The target is histone H2A from Nephilidae.

Target sequence: MPGKTKKKLSKYEKYLRHKNIAIDWVRNNLKEIIKGDVDHETALYMASVLDYAIAEVVEVSNEIANARHSPSGVIEVEDIKATLDLDLELHQLFETCMIIYEMWRYYDSM

Starting minibinder sequence: MIELTKEQEEFFKAAAKYAKEHMKEASKEAEKVLEKDEPPRFLKLFFGEEGGEIVFEILKRRLRRRLRRR

Co-folded model of the target and the binder:
């Protein structure tokens, strides 16, 4: 619940909502796989690995944005696309993670 | 060449802002997992055997490269 929304939600807070949904989704999926309880810490670690994967993509994208002399430091979608086209490891990582996000999106829309 | 849906674009924009401001916090828990010699079982359970190893090895290599630059 966004009970901390006594202030308006920023785009940043919208991202955190999606992360919390991903944590819940990860927890539920892990519970089904192991046929038992999954504590919050395990779900947090799994979600944190996904978050770190995204952070790696963002770091390379930030370097690309800086190289094209973006004075605000703003990363554009084109910087992310360039990152995934240039970095084979991150490309493979994105494909692996994208499958998970497609499944999460499907379940969330039900 | 990579095609992104509109929702994926909005997600990455939000993630980019978050990571630039909170990279330290976002990566701290993941580093505990990635510093181990072998992937934890929850990675293999979630992504499958092959997927879990791919994710673990890529991120572990990148973490080690980052630590060398400090």
């Amino acid at each position: 619940m966004p009970g901390k929304t006594k202030k308006k939600l920023s785009k940043y807070e919208k991202y955190l909502r999606h992360k919390n949904i991903a944590i819940d989704w990860v927890r539920n999926n892990l519970k089904e796989i192991i046929k038992g309880d999954v504590d919050h810490e395990t779900a947090l670690y799994m979600a944190s690995v996904l978050d770190y994967a995204i952070a790696e993509v963002v770091e390379v994208s930030n370097e690309i944005a800086n190289a094209r002399h973006s004075p605000s430091g703003v990363i554009e979608v084109e910087d992310i696309k360039a990152t995934l086209d240039l970095d084979l490891e991150l490309h493979q990582l994105f494909e692996t993670c994208m499958i998970i996000y497609e499944m999460w999106r499907y379940y969330d829309s039900m | 060449m990579i095609e992104l849906t509109k929702e994926q674009e909005e997600f990455f924009k939000a993630a980019a802002k978050y990571a630039k401001e909170h990279m330290k916090e976002a990566s701290k828990e993941a580093e505990k997992v990635l510093e181990k010699d072998e992937p934890p079982r929850f990675l293999k359970l979630f992504f499958g055997e092959e997927g879990g190893e791919i994710v673990f090895e890529i991120l572990k290599r990148r973490l080690r490269r980052r630590l060398r630059r400090r």

Every structure and binding outcome described here comes from computation, not experiment.

The first mutant, with tyrosine in place of the binder's Arg62, is predicted to bind far more weakly than the starting design. From helix 3, the arginine forms salt bridges with target Glu56, Asp87 and Glu89 and lies against Leu90. The mutant cannot be placed reliably on the target, probably because a neutral ring cannot pair with this acidic cluster.

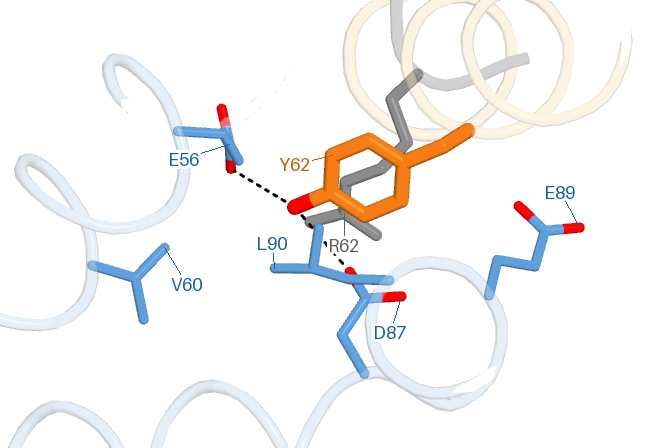
Tyrosine (orange) in place of Arg62 (gray), with target Glu56, Asp87, Glu89 and Leu90 in blue. Only one of the repeated predictions is pictured each time, with dashes for its possible hydrogen bonds; only those that persist from model to model count as bonds in the text.

Tryptophan in place of Phe46, in binder helix 2, is predicted to boost binding. The larger ring keeps the contacts with target Trp25, Asn29, Leu30 and Met46, gives up Ile100, reaches Val26 and forms a hydrogen bond with Glu102. Binder Val55 also gains contact with target Cys97. Fuller occupation of a mostly nonpolar pocket may explain the gain, and this mutant becomes the parent sequence.

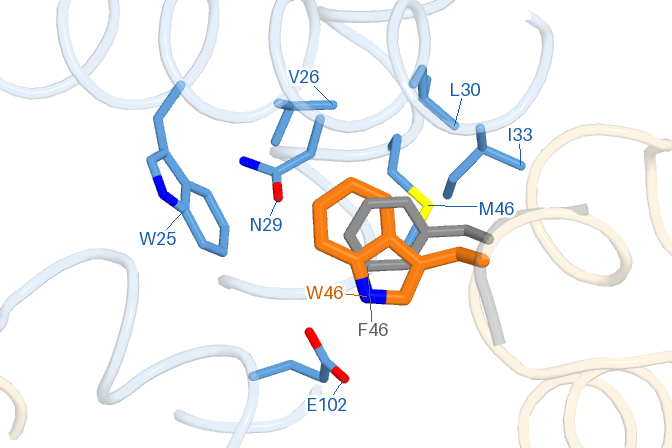
Tryptophan in place of Phe46, among target Trp25, Val26, Leu30, Met46 and Glu102.

With glutamine in place of Ala16 in binder helix 1, predicted affinity falls. The alanine's methyl group nestles against target Val58 and Ile75. Glutamine forms hydrogen bonds to the backbone of target Gly73 and Ile75 and touches Val74, but leaves Val58. The new bonds apparently do not repay the loss of a compact nonpolar fit, and alanine stays.

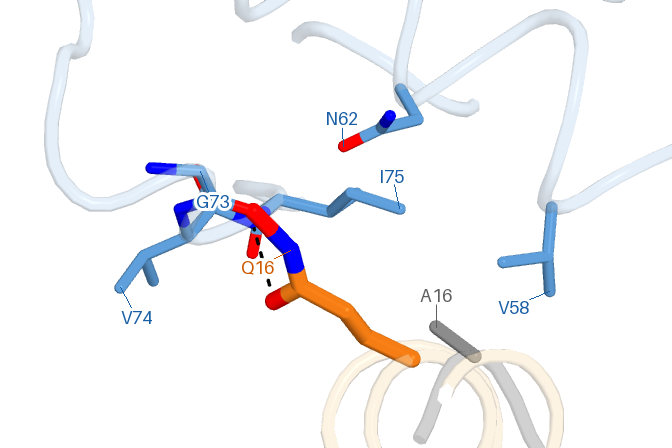
Glutamine in place of Ala16, near target Val58, Gly73, Val74 and Ile75.

A mutant with phenylalanine in place of Leu59 is expected to be a much weaker binder. This helix 3 leucine rests on target Tyr52 and Ala53. No dependable binding arrangement emerges for the mutant, suggesting that the site does not readily accept a larger, rigid ring.

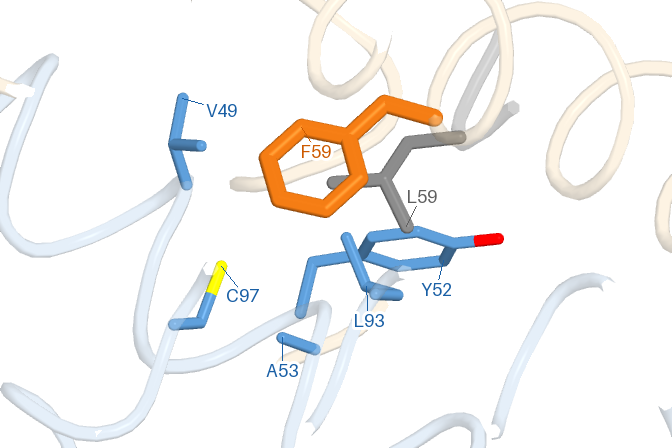
Phenylalanine in place of Leu59, with target Val49, Tyr52, Ala53 and Leu93.

Arginine in place of Glu7, early in helix 1, leaves predicted affinity essentially unchanged. Both side chains touch target Trp104, and arginine adds a salt bridge with Asp108. Ion pairs often bring little net benefit when water competes for them, which may be the case here. The parent sequence keeps glutamate.

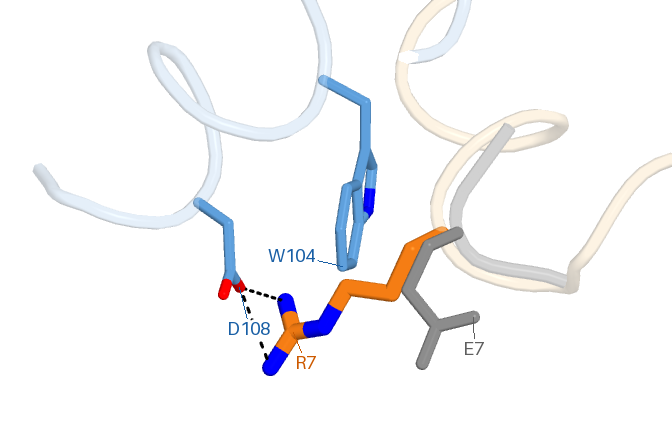
Arginine in place of Glu7, beside target Trp104 and Asp108.

Methionine in place of Arg66 is predicted to diminish binding sharply. Near the end of helix 3, the arginine pairs with target Glu56 and Glu59. Methionine is long but uncharged, and the mutant's position on the target becomes uncertain, which points to a need for those salt bridges.

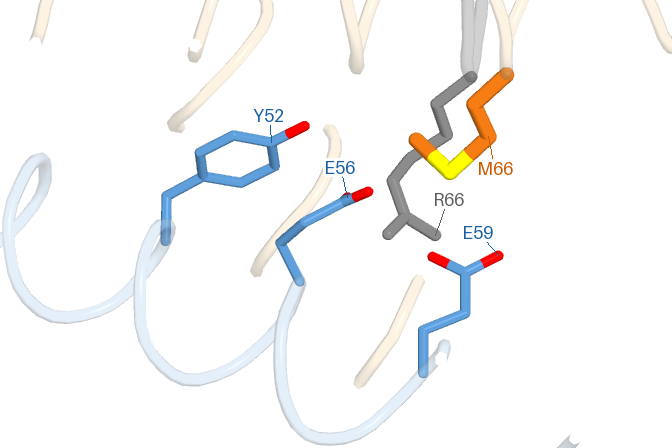
Methionine in place of Arg66, with target Tyr52, Glu56 and Glu59.

With leucine in place of Glu25 in helix 1, the design is predicted to bind about as tightly as before. Leucine keeps the contact with target Tyr15 and adds Tyr12. Elsewhere, binder Lys13 meets target Val77, and binder Glu29 meets target Leu44 and Tyr45. These additions bring no evident benefit, and the change is not kept.

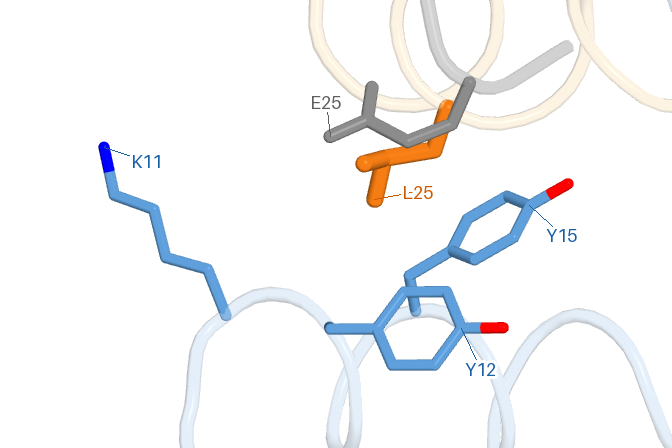
Leucine in place of Glu25, near target Lys11, Tyr12 and Tyr15.

Glutamate in place of Arg66 makes a far poorer predicted binder. The change puts a negative charge where arginine pairs with target Glu56 and Glu59, and no reliable complex results. Repulsion is plausible, although the methionine mutant suggests that losing the positive charge is damaging enough.

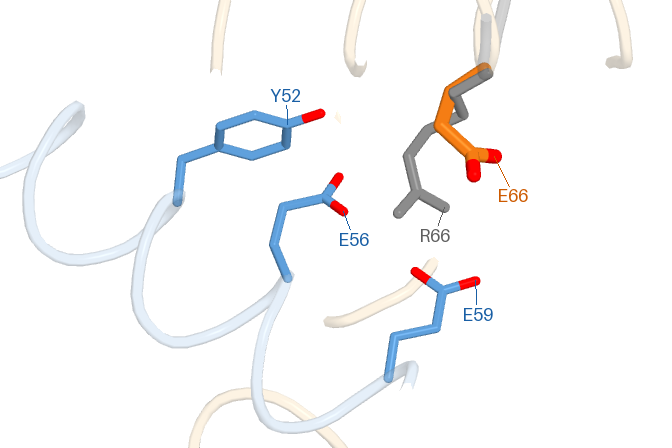
Glutamate in place of Arg66, overlaid on the parent sequence's pose, with target Tyr52, Glu56 and Glu59.

Arginine in place of Glu21 has little effect on predicted binding. Either residue at this helix 1 position only grazes target Lys11, which may be why reversing the charge matters so little. Glutamate is retained.

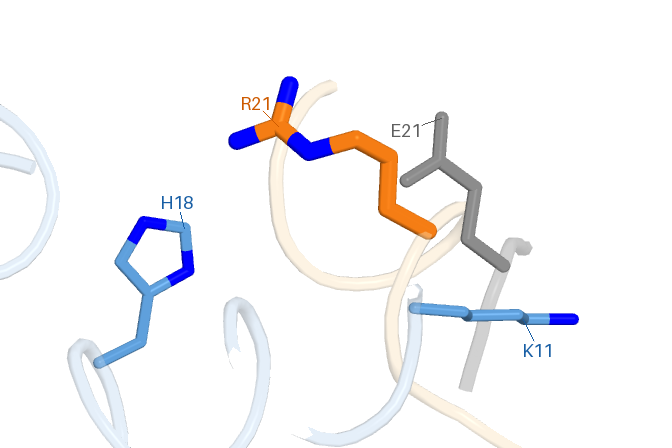
Arginine in place of Glu21, with target Lys11 and His18.

With isoleucine in place of Ala26, predicted affinity rises. The helix 1 alanine scarcely reaches target Tyr15, Ser48 and Asp51, whereas isoleucine sits against Asp51, Tyr52 and Ala55. The branched side chain seems to fill spare room along the target helix, outweighing a lost contact between binder Leu45 and target Ile33. The change joins Trp46 in the parent sequence.

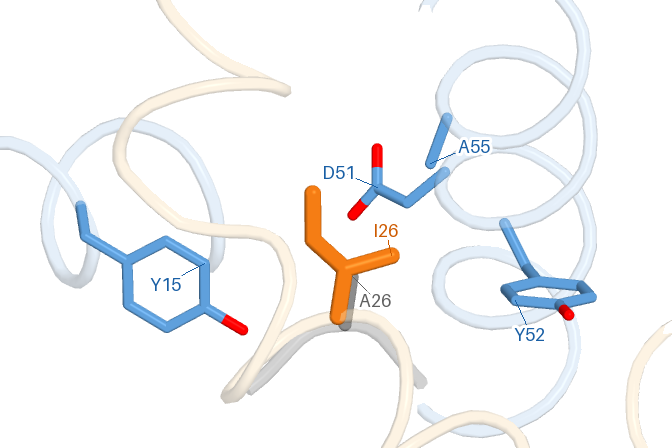
Isoleucine in place of Ala26, facing target Tyr15, Asp51, Tyr52 and Ala55.

Leucine in place of Ile54, in helix 3, gives a comparable predicted binder and is not adopted. Isoleucine leans on target Gln92, while leucine only brushes Gln92 and Thr96. Binder Ile58 also loses target Gln92, but binder Tyr18 gains packing and a hydrogen bond with target Asp51, so the shifts may offset each other.

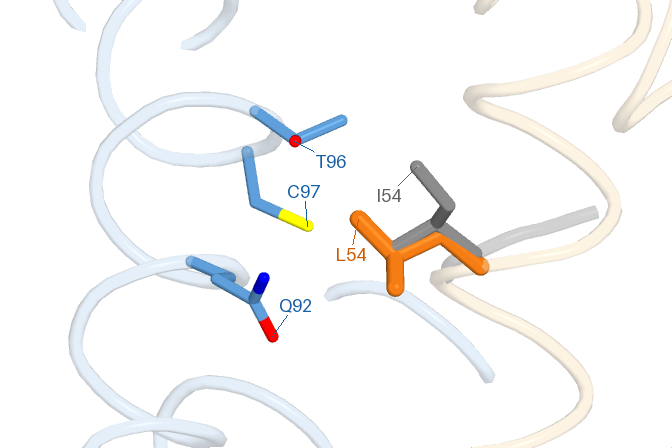
Leucine in place of Ile54, near target Gln92, Thr96 and Cys97.

The mutant with tyrosine in place of His22 is predicted to bind more tightly. Both rings extend from helix 1 to target Lys11 and Tyr15, but tyrosine adds a hydrogen bond to the Lys11 backbone, which may secure the contact. Binder Tyr18 also reaches target Met110, and binder Ile54 reaches target Thr96. Tyr22 is carried into the parent sequence.

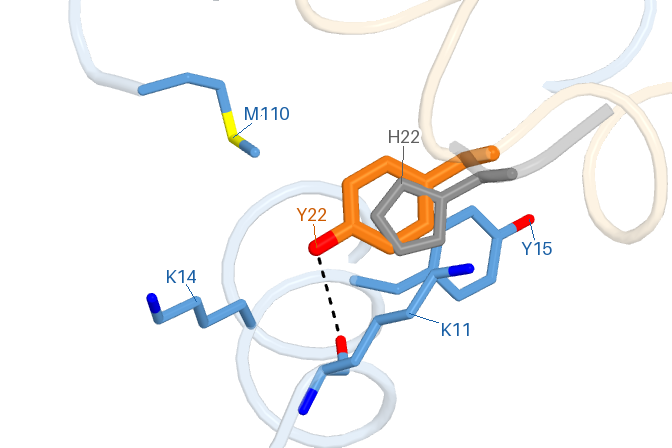
Tyrosine in place of His22, with target Lys11, Lys14, Tyr15 and Met110.

Leucine in place of Ile54, now tested alongside Tyr22, leaves predicted affinity about level. Packing against target Gln92 and Thr96 loosens to a light touch. Binder Phe47 gains target Thr96, while binder Phe12 and Ile58 lose target Ile100 and Gln92, respectively. Close packing at position 54 appears dispensable in both backgrounds, and isoleucine stays.

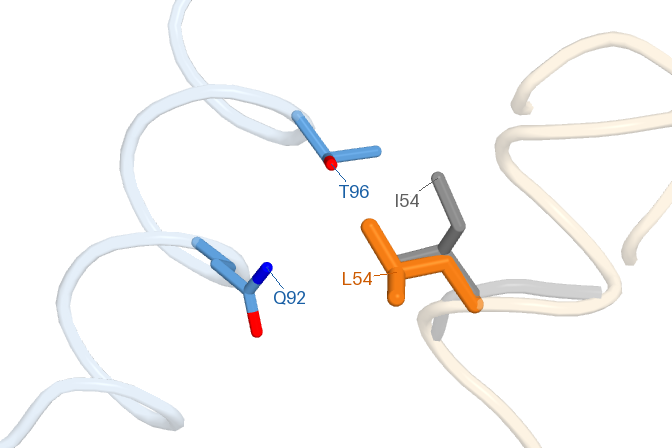
Leucine in place of Ile54, beside target Gln92 and Thr96.

With lysine in place of Arg66, the mutant is expected to be an equally strong binder, or nearly so. Lysine loses a hydrogen bond to target Tyr52 but preserves the salt bridges with Glu56 and Glu59, while some packing shifts in binder helices 1 and 2. Taken with the methionine and glutamate mutants, this suggests that positive charge is the main requirement here. The parent sequence retains arginine.

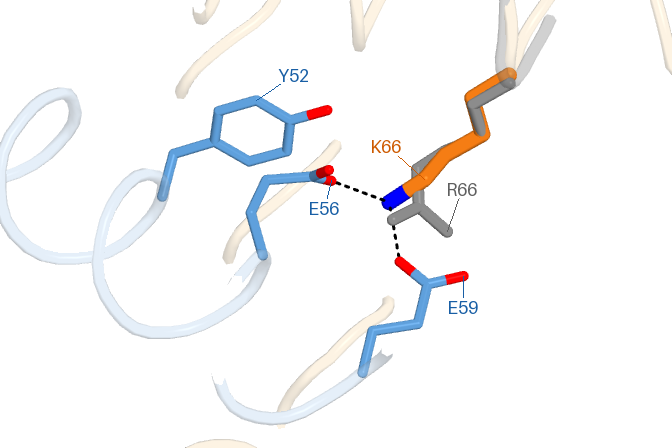
Lysine in place of Arg66, with target Tyr52, Glu56 and Glu59.

With methionine in place of Leu59, predicted affinity falls steeply. Methionine keeps target Tyr52 and Ala53 and adds Val49 and Leu93, so the local contacts do not explain the result. Farther away, binder Tyr22 gains target Lys14, but binder Phe11 loses target Met103 and Tyr107, and binder Phe12 loses target Ile100. Since phenylalanine also fares badly, leucine's particular shape may matter.

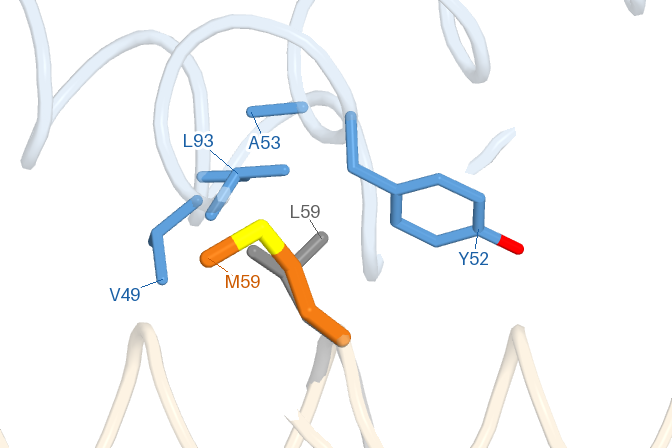
Methionine in place of Leu59, among target Val49, Tyr52, Ala53 and Leu93.

Aspartate in place of Glu29, in helix 1, is predicted neither to boost nor to diminish binding appreciably. The shorter acid keeps the hydrogen bond to target Tyr15 and the salt bridge with Lys19, but loses packing against Tyr15 and a hydrogen bond to Ser48. Some distant packing also drops away. The surviving polar contacts may suffice, though the change is not kept.

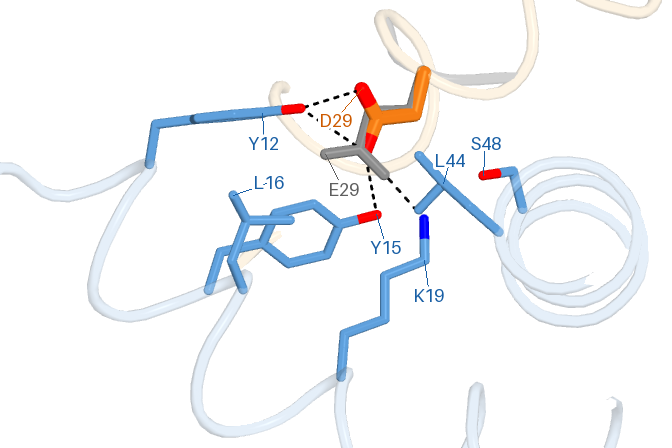
Aspartate in place of Glu29, near target Tyr15, Lys19 and Ser48.

Glutamine in place of Glu21 yields a similar predicted binder, and the parent sequence stands. Both residues form a hydrogen bond to target Lys11 through their own backbone, and packing shifts elsewhere have no clear net effect. As with arginine here, side-chain identity seems unimportant.

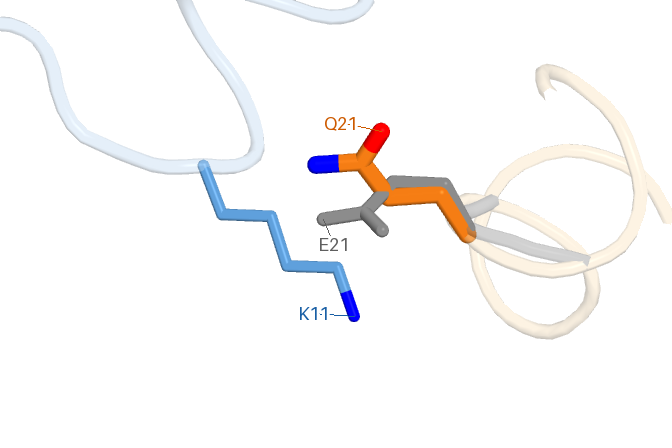
Glutamine in place of Glu21, beside target Lys11.

The best design overall has tyrosine in place of His22, isoleucine in place of Ala26 and tryptophan in place of Phe46. It is expected to be a far stronger binder than the starting design, and its interface is modelled with confidence.

Final sequence: MIELTKEQEEFFKAAAKYAKEYMKEISKEAEKVLEKDEPPRFLKLWFGEEGGEIVFEILKRRLRRRLRRR

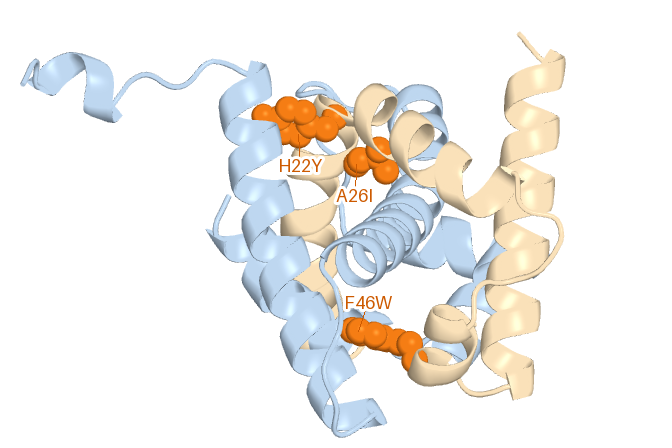
The final complex, with the target pale blue, the binder pale orange and the changed side chains Tyr22, Ile26 and Trp46 as orange spheres.

The predictions favor a binder that presents positive charge from helix 3 to the target's Glu56, Glu59, Asp87 and Glu89: arginine at position 62, and arginine or lysine at 66. Nearby, they favor leucine at 59 against target Tyr52 and Ala53. In helix 2, tryptophan at 46 suits the pocket around target Trp25, Val26, Leu30 and Met46, probably through packing, since its hydrogen bond to Glu102 is absent from the final model. Helix 1 does best with a small alanine at 16, tyrosine at 22 beside target Lys11 and Tyr15, and a branched isoleucine at 26. Binder Phe11, Phe12, Phe42 and Phe47 supply further nonpolar contacts, though no mutant tests them.

The predictions argue against removing the positive charge at binder position 62 or 66, putting phenylalanine or methionine at 59, or placing a longer polar residue such as glutamine at 16. Positions 7, 21, 25, 29 and 54 tolerate the changes tried without benefiting from them, and added contacts alone do not ensure higher predicted affinity.